Designing a minibinder against a bacterial DUF192 domain-containing protein

The target is a DUF192 domain-containing protein from bacteria.

Target sequence: MTVEVVNTRSAAMLSDRCKLATSIPARSVGLLNRSSLEEGEGLLIRPCSSVHSFFMRFPIDVLFLDKESRVLKMYTPLKQWRASSIVRGAKQTLELPAGTVARTGTQVGDVLHFHS

Starting binder sequence: NLDFDEYNRKVEELGKGYKPDSDELMDARYELLKDFLDENADEDDEDSQWLRSVYEEAKKKYEALKAARAAAQ

The predicted pose of the binder on its target:
């Protein structure tokens, strides 16, 4: 099912239909079969501490979160054919349409709330 | 330490010299990834293991795309 994602500092909504990927198949597929990600969509991958975009068809915003959902590092956007390092402390990653972080003013250190 | 952010900057600069979605761009991106791997071949930390796994996924897909390209000629 989907959840809402809200920045607790700003009250801005990052996603109103974020999907959760926790099984090995769901985490492996990610967004690879997609041609785009619409405004309001999102994907939370848990557990996850590093990502790559080789063979992605579009750029995305990527947020690395600790287990309390605090933003540790971001790529805004992660363009295709790129990769992150392993982000220390990250326990999950949130993938959003490119430009979402800029639109919401989300910053490293912000805490996100996931509401189903 | 491996610097994926520097690698990503190199990928960005590389793309400026090519048509989007061209075979030449894909070939150049693959070679840049190979160079990054080769520069870090002697390391065995978690980031280096991650880089090797990224490379193996990229190589598998790249070789399939190259084979499809050749068959279409």
């Amino acid at each position: 099912m989907t959840v809402e994602v809200v920045n607790t500092r700003s009250a801005a909504m990052l996603s109103d239909r974020c999907k959760l990927a926790t099984s090995i198949p769901a985490r492996s597929v990610g967004l690879l079969n997609r041609s785009s990600l619409e405004e309001g969509e999102g994907l939370l991958i848990r557990p996850c501490s590093s990502v790559h975009s080789f063979f992605m068809r579009f750029p995305i915003d990527v947020l690395f979160l600790d287990k309390e959902s605090r933003v540790l590092k971001m790529y805004t956007p992660l363009k295709q054919w790129r990769a992150s390092s392993i982000v220390r402390g990250a326990k999950q990653t949130l993938e959003l349409p490119a430009g979402t972080v800029a639109r919401t003013g989300t910053q490293v250190g912000d805490v996100l709330h996931f509401h189903s | 330490n491996l610097d994926f952010d520097e690698y990503n900057r190199k990928v960005e600069e590389l793309g400026k010299g090519y048509k989007p979605d061209s075979d030449e761009l894909m070939d150049a991106r693959y070679e840049l990834l190979k160079d990054f791997l080769d520069e870090n071949a002697d390391e065995d930390d978690e980031d280096s293991q991650w880089l090797r796994s990224v490379y193996e996924e990229a190589k598998k897909k790249y070789e399939a795309l190259k084979a499809a390209r050749a068959a279409a000629q």

Every structure described here, and every gain, loss or lack of change in binding, is computed rather than measured.

1. Once E12Q is introduced into the binder's first helix, the predicted interaction with the target weakens. Binder E12 forms salt bridges with target K79 and R82. Glutamine reaches the same partners but offers only neutral hydrogen bonds, and binder D47 also loses its hydrogen bond to the backbone of target I86. Since the two side chains are similar in size, the negative charge is probably what matters. The starting design remains the running best.

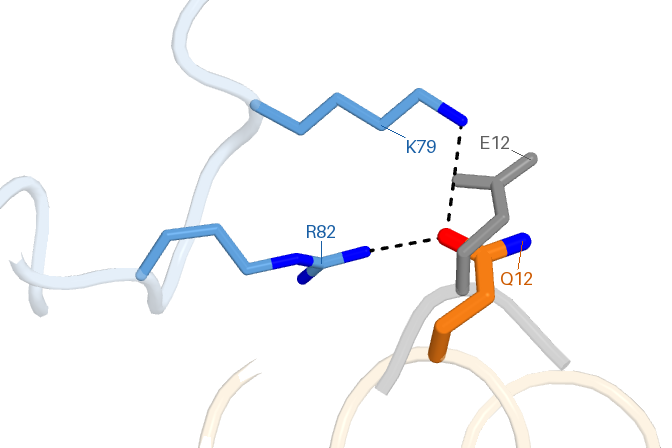
Binder substitution E12Q beside target K79 and R82, with the old side chain in gray, the new one in orange and target residues in blue. Dashes in these pictures mark polar contacts in a single prediction; the text follows the consensus of the predictions, so the two can differ.

2. The Y30F variant's predicted affinity for the target decreases. This helix 2 substitution removes only a hydroxyl, and either ring rests against target W81. Elsewhere, binder M26 gains contact with W81, while binder D47 and W50 pick up target R27 and give up contacts with target I86, S50 and V51. The local packing does not explain the result, though this wider rearrangement may contribute.

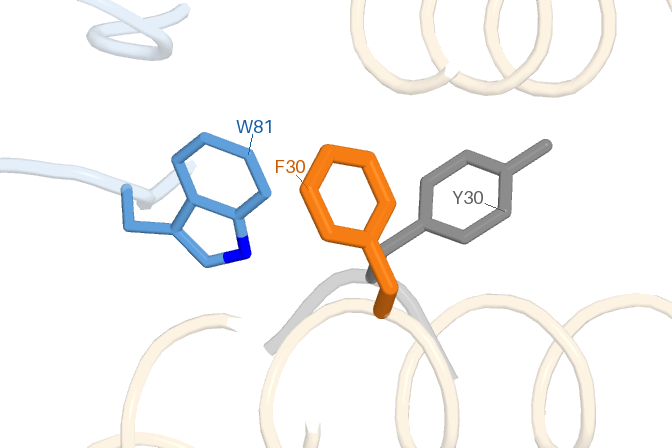
Binder substitution Y30F next to target W81.

3. N8K makes modelled binding much weaker. In helix 1, binder N8 lies against target R82 and hydrogen-bonds to the backbone of target A83. Lysine loses that bond and only grazes R82. It also brings a positive charge toward an arginine, so repulsion is a likely cause.

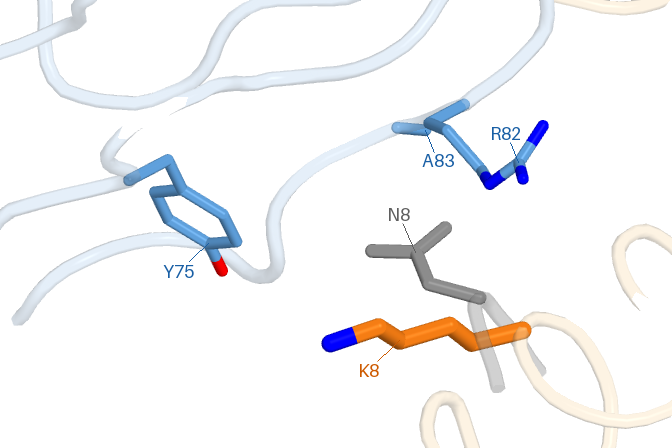
Binder substitution N8K with target Y75, R82 and A83.

4. The predicted effect of D5S on binding is detrimental. Binder D5, in helix 1, forms a salt bridge with target K73, whereas the short, neutral serine finds no lasting partner. Binder W50 gains contact with target R27, but binder F4 leaves target S85 and binder D47 loses its backbone hydrogen bond. As in candidate 1, removing an acid that faces a basic target residue appears costly.

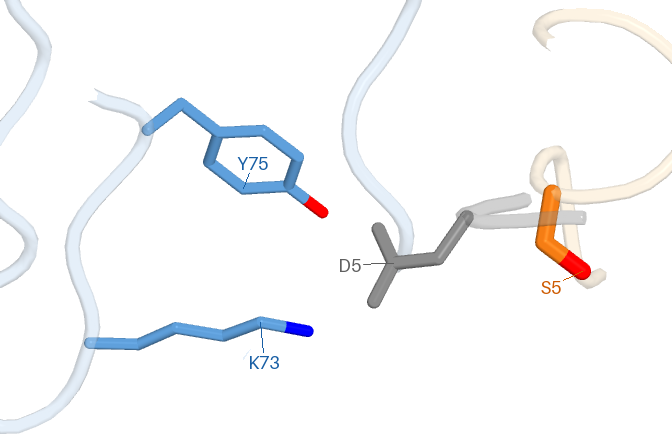
Binder substitution D5S with target K73 and Y75.

5. Once K61P is introduced into helix 3, the modelled interaction weakens sharply. Binder K61 lies against target F55, a contact that suits the long hydrocarbon stretch of lysine. Proline keeps no consistent contact with the target, and binder D47 and W50 now engage target R27. Because proline lacks the backbone NH that a helix uses for hydrogen bonding, it may distort the helix as well as remove the packing.

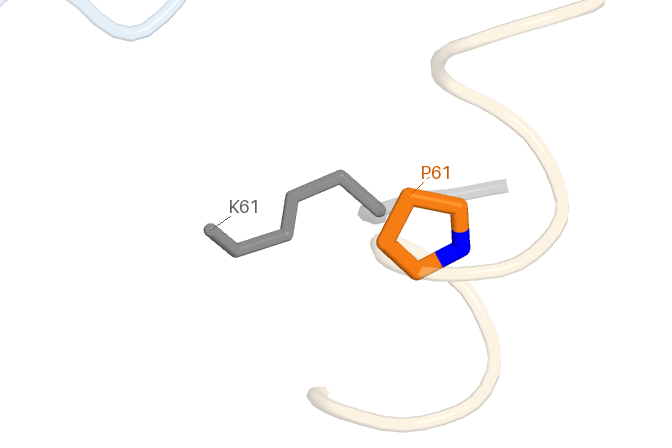
Binder substitution K61P, with the old binder laid onto the new pose and no target residue near enough to be drawn.

6. The L33P variant's computed affinity falls steeply. Binder L33, in helix 2, touches target F54, and proline still does. The losses appear in helix 3, where binder D47 releases target I86 and binder W50 exchanges target S50 and V51 for A83. A plausible reading is that proline disturbs helix 2 and alters how the whole bundle meets the target.

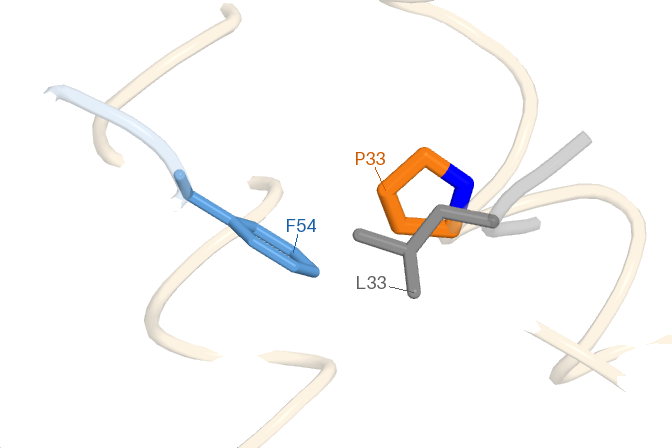
Binder substitution L33P next to target F54.

7. R29N makes predicted binding stronger. Binder R29, in helix 2, leans on target W81 but holds its positive charge close to target R82. Asparagine keeps the W81 contact with a compact, polar side chain that carries no charge. The gain probably reflects relief of that repulsion by a residue that also fits the site. R29N is carried forward, and this candidate becomes the running best.

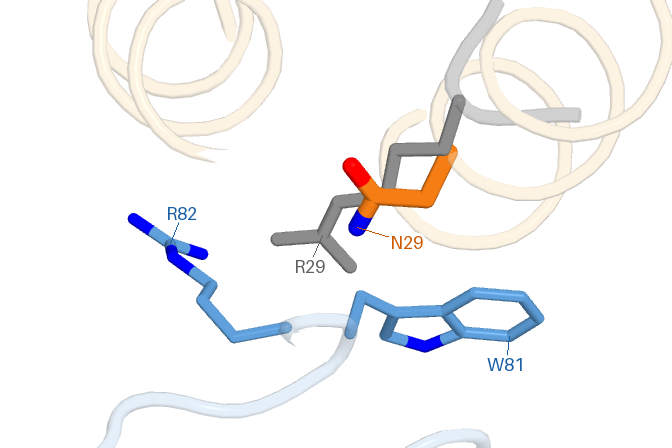
Binder substitution R29N with target W81 and R82.

8. The computed effect of N29L on binding is strongly detrimental. Leucine touches target W81 as asparagine does, while binder Y7 loses contact with target R82 and binder Y30 with W81. Leucine is also uncharged, so avoiding a positive charge is evidently not enough here. The site may prefer a small polar group, although the contacts do not establish why. The running best keeps N29.

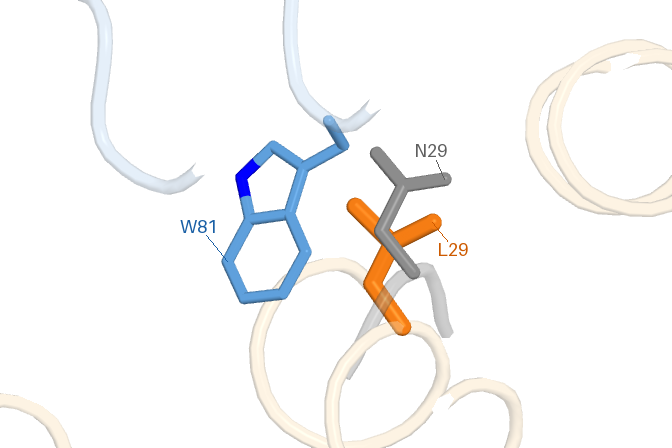
Binder substitution N29L next to target W81.

9. Once F4Y is introduced into helix 1, the predicted interaction persists essentially unaltered. Both rings lie along target A83, S84 and S85, and the added hydroxyl makes no new contact. This suggests that the shared six-membered ring does the work against the loop. With no clear gain, the running best retains F4.

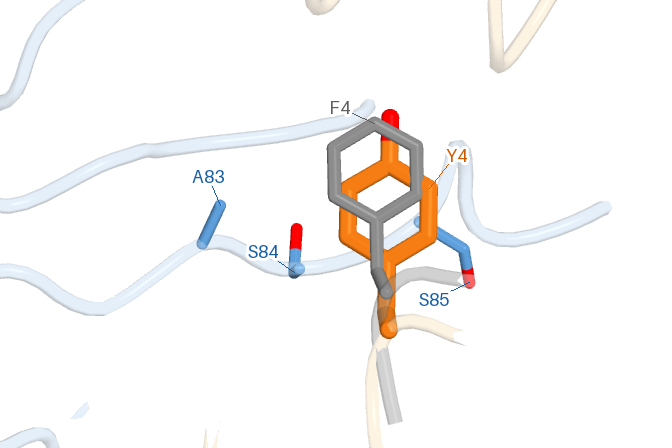
Binder substitution F4Y with target A83, S84 and S85.

10. The F4W variant's expected affinity decreases. Tryptophan preserves the contacts with target A83, S84 and S85 and also reaches target F54. However, binder L51 comes away from F54, binder Y7 from target R82 and binder D47 from target S85. The larger ring may be displacing its neighbors, so that a new contact at one position comes at a cost to the interface as a whole.

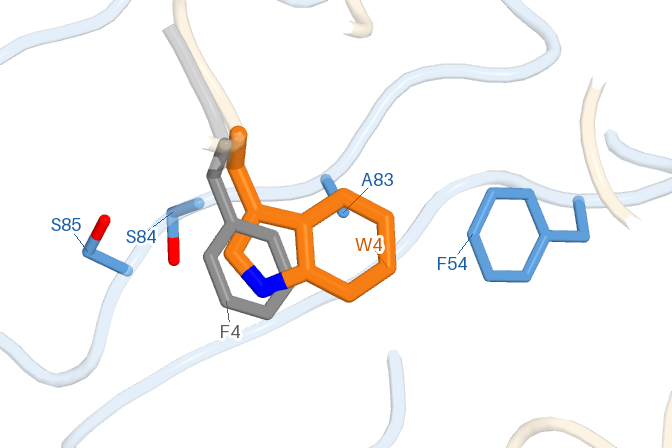
Binder substitution F4W with target F54, A83, S84 and S85.

11. N8D makes modelled binding stronger. Aspartate gives up asparagine's hydrogen bond to target A83 and forms a salt bridge with target R82. Binder M26 gains contact with target W81, and binder W50 gains contact with target I86 and a hydrogen bond to the backbone of target S84. Binder D47 leaves target S85, and the Y7 and Y30 contacts lost in candidate 8 disappear here too, so their loss alone is unlikely to explain that earlier drop. The opposite results of lysine and aspartate point to charge as the deciding factor at position 8. The running best now carries R29N and N8D.

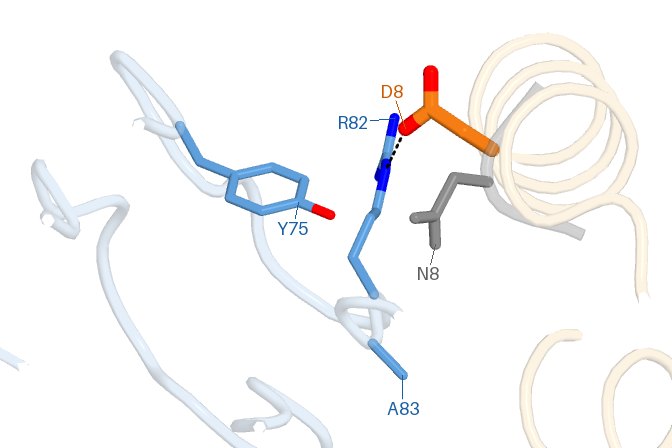
Binder substitution N8D with target Y75, R82 and A83.

12. The predicted effect of M26H on binding is unfavorable. In helix 2 of the running best, M26 spans target F55 and W81, but histidine touches only W81. Flexible, nonpolar methionine seems better able to fit against both aromatic side chains than a rigid, more polar ring.

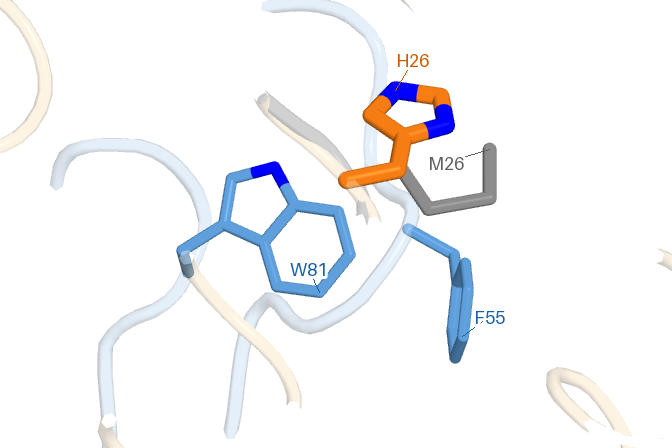
Binder substitution M26H with target F55 and W81.

13. Once W50L is introduced into helix 3, the computed interaction weakens greatly. Binder W50 covers target S50, V51, H52 and I86 and hydrogen-bonds to the backbone of target S84. Leucine retains only the I86 contact, and its side chain cannot donate a hydrogen bond. Binder Y30, L51 and Y62 gain contacts with target aromatics, but these apparently cannot replace the broad indole ring and its NH.

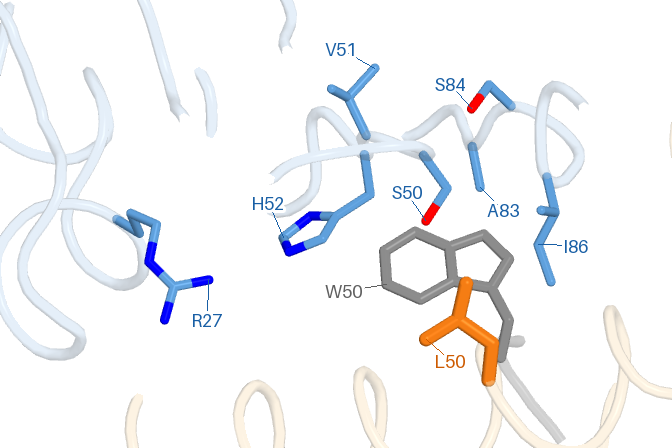
Binder substitution W50L with target R27, S50, V51, H52, A83, S84 and I86.

14. The N29W variant's predicted affinity drops markedly. Tryptophan maintains asparagine's contact with target W81, and binder E46 even gains a salt bridge with target R88, so the contacts do not account for the loss. Taken with N29L, the result suggests that position 29 is poorly suited to hydrophobic bulk, despite its aromatic neighbor on the target.

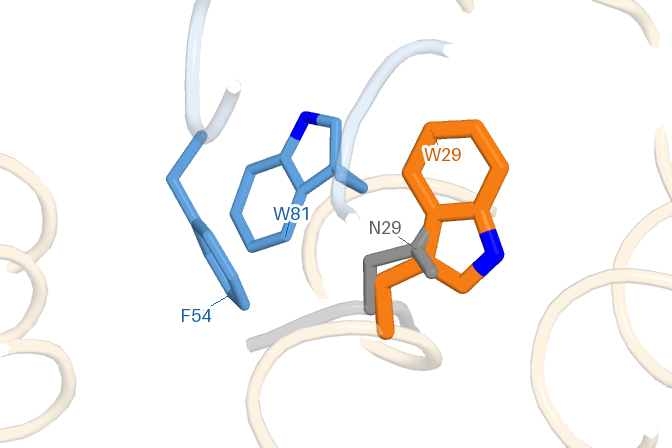
Binder substitution N29W with target F54 and W81.

15. Y7W makes computed binding weaker. Binder Y7, in helix 1, hydrogen-bonds to the backbone of target W81. Tryptophan does the same and also touches target F54, while binder D47 regains target S85. These contacts offer no clear reason for the decline, though the larger ring may be harder to accommodate.

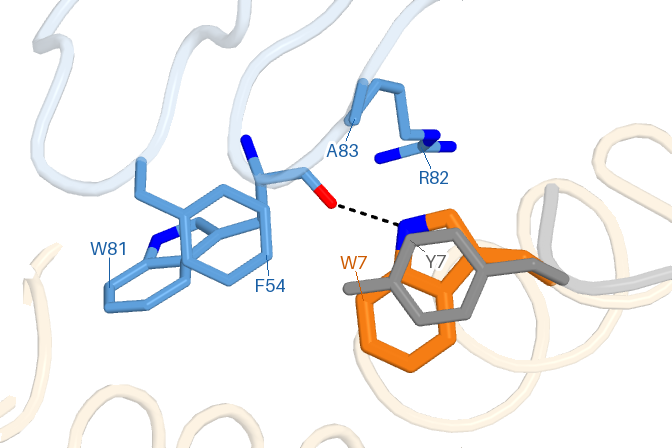
Binder substitution Y7W with target F54, W81, R82 and A83.

16. The modelled effect of F4Q on binding is severely detrimental. Glutamine replaces the ring's packing along target A83, S84 and S85 with a hydrogen bond to the A83 backbone. Among other shifts, binder W50 trades its hydrogen bond to target S84 for one to target S50. With tyrosine tolerated and tryptophan less so, position 4 appears to need a flat ring of about phenylalanine's size.

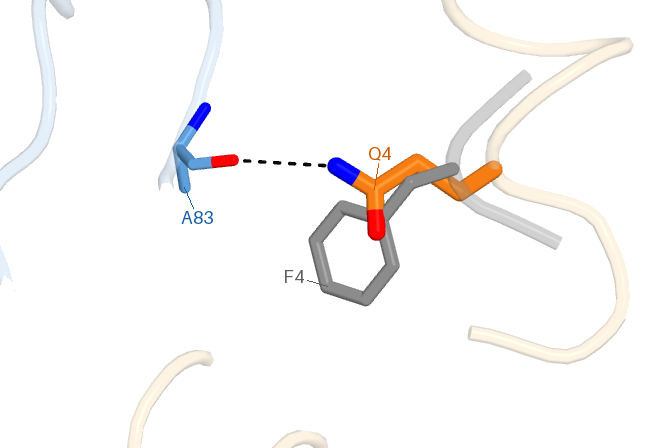
Binder substitution F4Q next to target A83, with the old binder laid onto the new pose.

17. Once L33Y is introduced, the predicted interaction becomes far weaker. Tyrosine touches target F54 as leucine does, and binder Y62 gains contact with target F55, but binder F4 loses its hold on target A83, S84 and S85. The bulkier residue may crowd the interface and dislodge F4. Both proline and tyrosine keep the F54 contact yet fare badly, which suggests that leucine's fit within the bundle also matters.

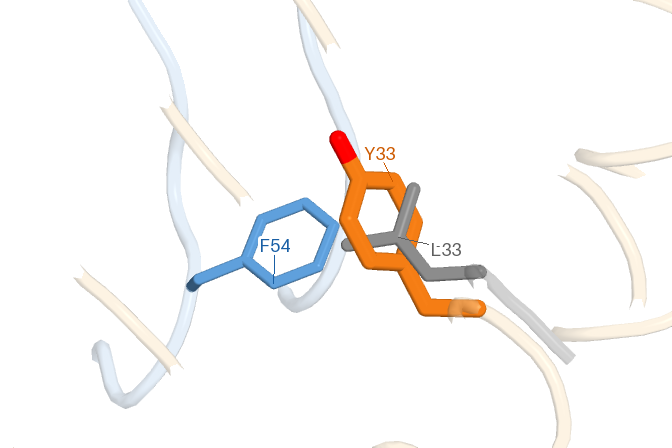
Binder substitution L33Y next to target F54.

The best design overall is candidate 11, which combines R29N with N8D. It is predicted to bind far better than the starting design, and its interface is modelled with confidence.

Final binder sequence: NLDFDEYDRKVEELGKGYKPDSDELMDANYELLKDFLDENADEDDEDSQWLRSVYEEAKKKYEALKAARAAAQ

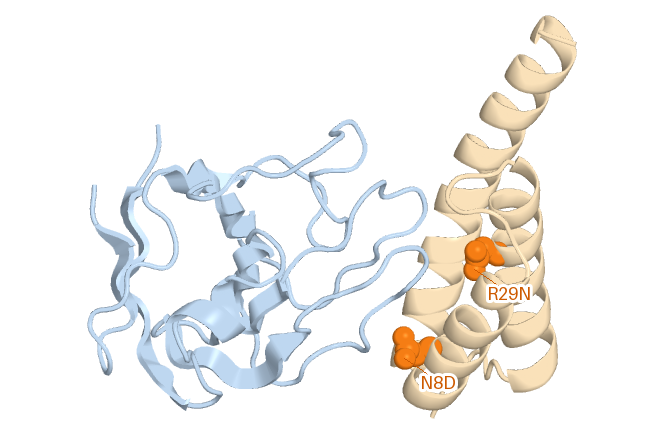
The whole final complex, with the target in pale blue, the binder in pale orange and the substituted side chains, D8 and N29, as orange spheres.

The predictions favor a binder that matches both the positive charge and the exposed aromatics of the target's loops. On helix 1 they favor acids, with binder D8 facing target R82 and binder E12 facing target K79 and R82. Binder D5 is also preferred over serine, although its salt bridge is not among the final contacts. At binder position 29, against target W81, small, neutral, polar asparagine does best among the residues tried.

For packing, the predictions favor tryptophan at binder position 50, where it spans target S50 to H52 and I86 and bonds to the S84 backbone, and phenylalanine or tyrosine at binder position 4, along target A83 to S85. Binder M26 and L33 supply nonpolar, nonaromatic surfaces for target F54, F55 and W81, while binder A58, K61 and L65 also meet F55. Tyrosine is preferred to the alternatives tried at binder positions 7 and 30.

The predictions disfavor positive charge near target R82, loss of the helix 1 acids, proline within the helices, hydrophobic bulk at binder position 29 and oversized rings at binder positions 4, 7 and 33, even when those rings add a contact.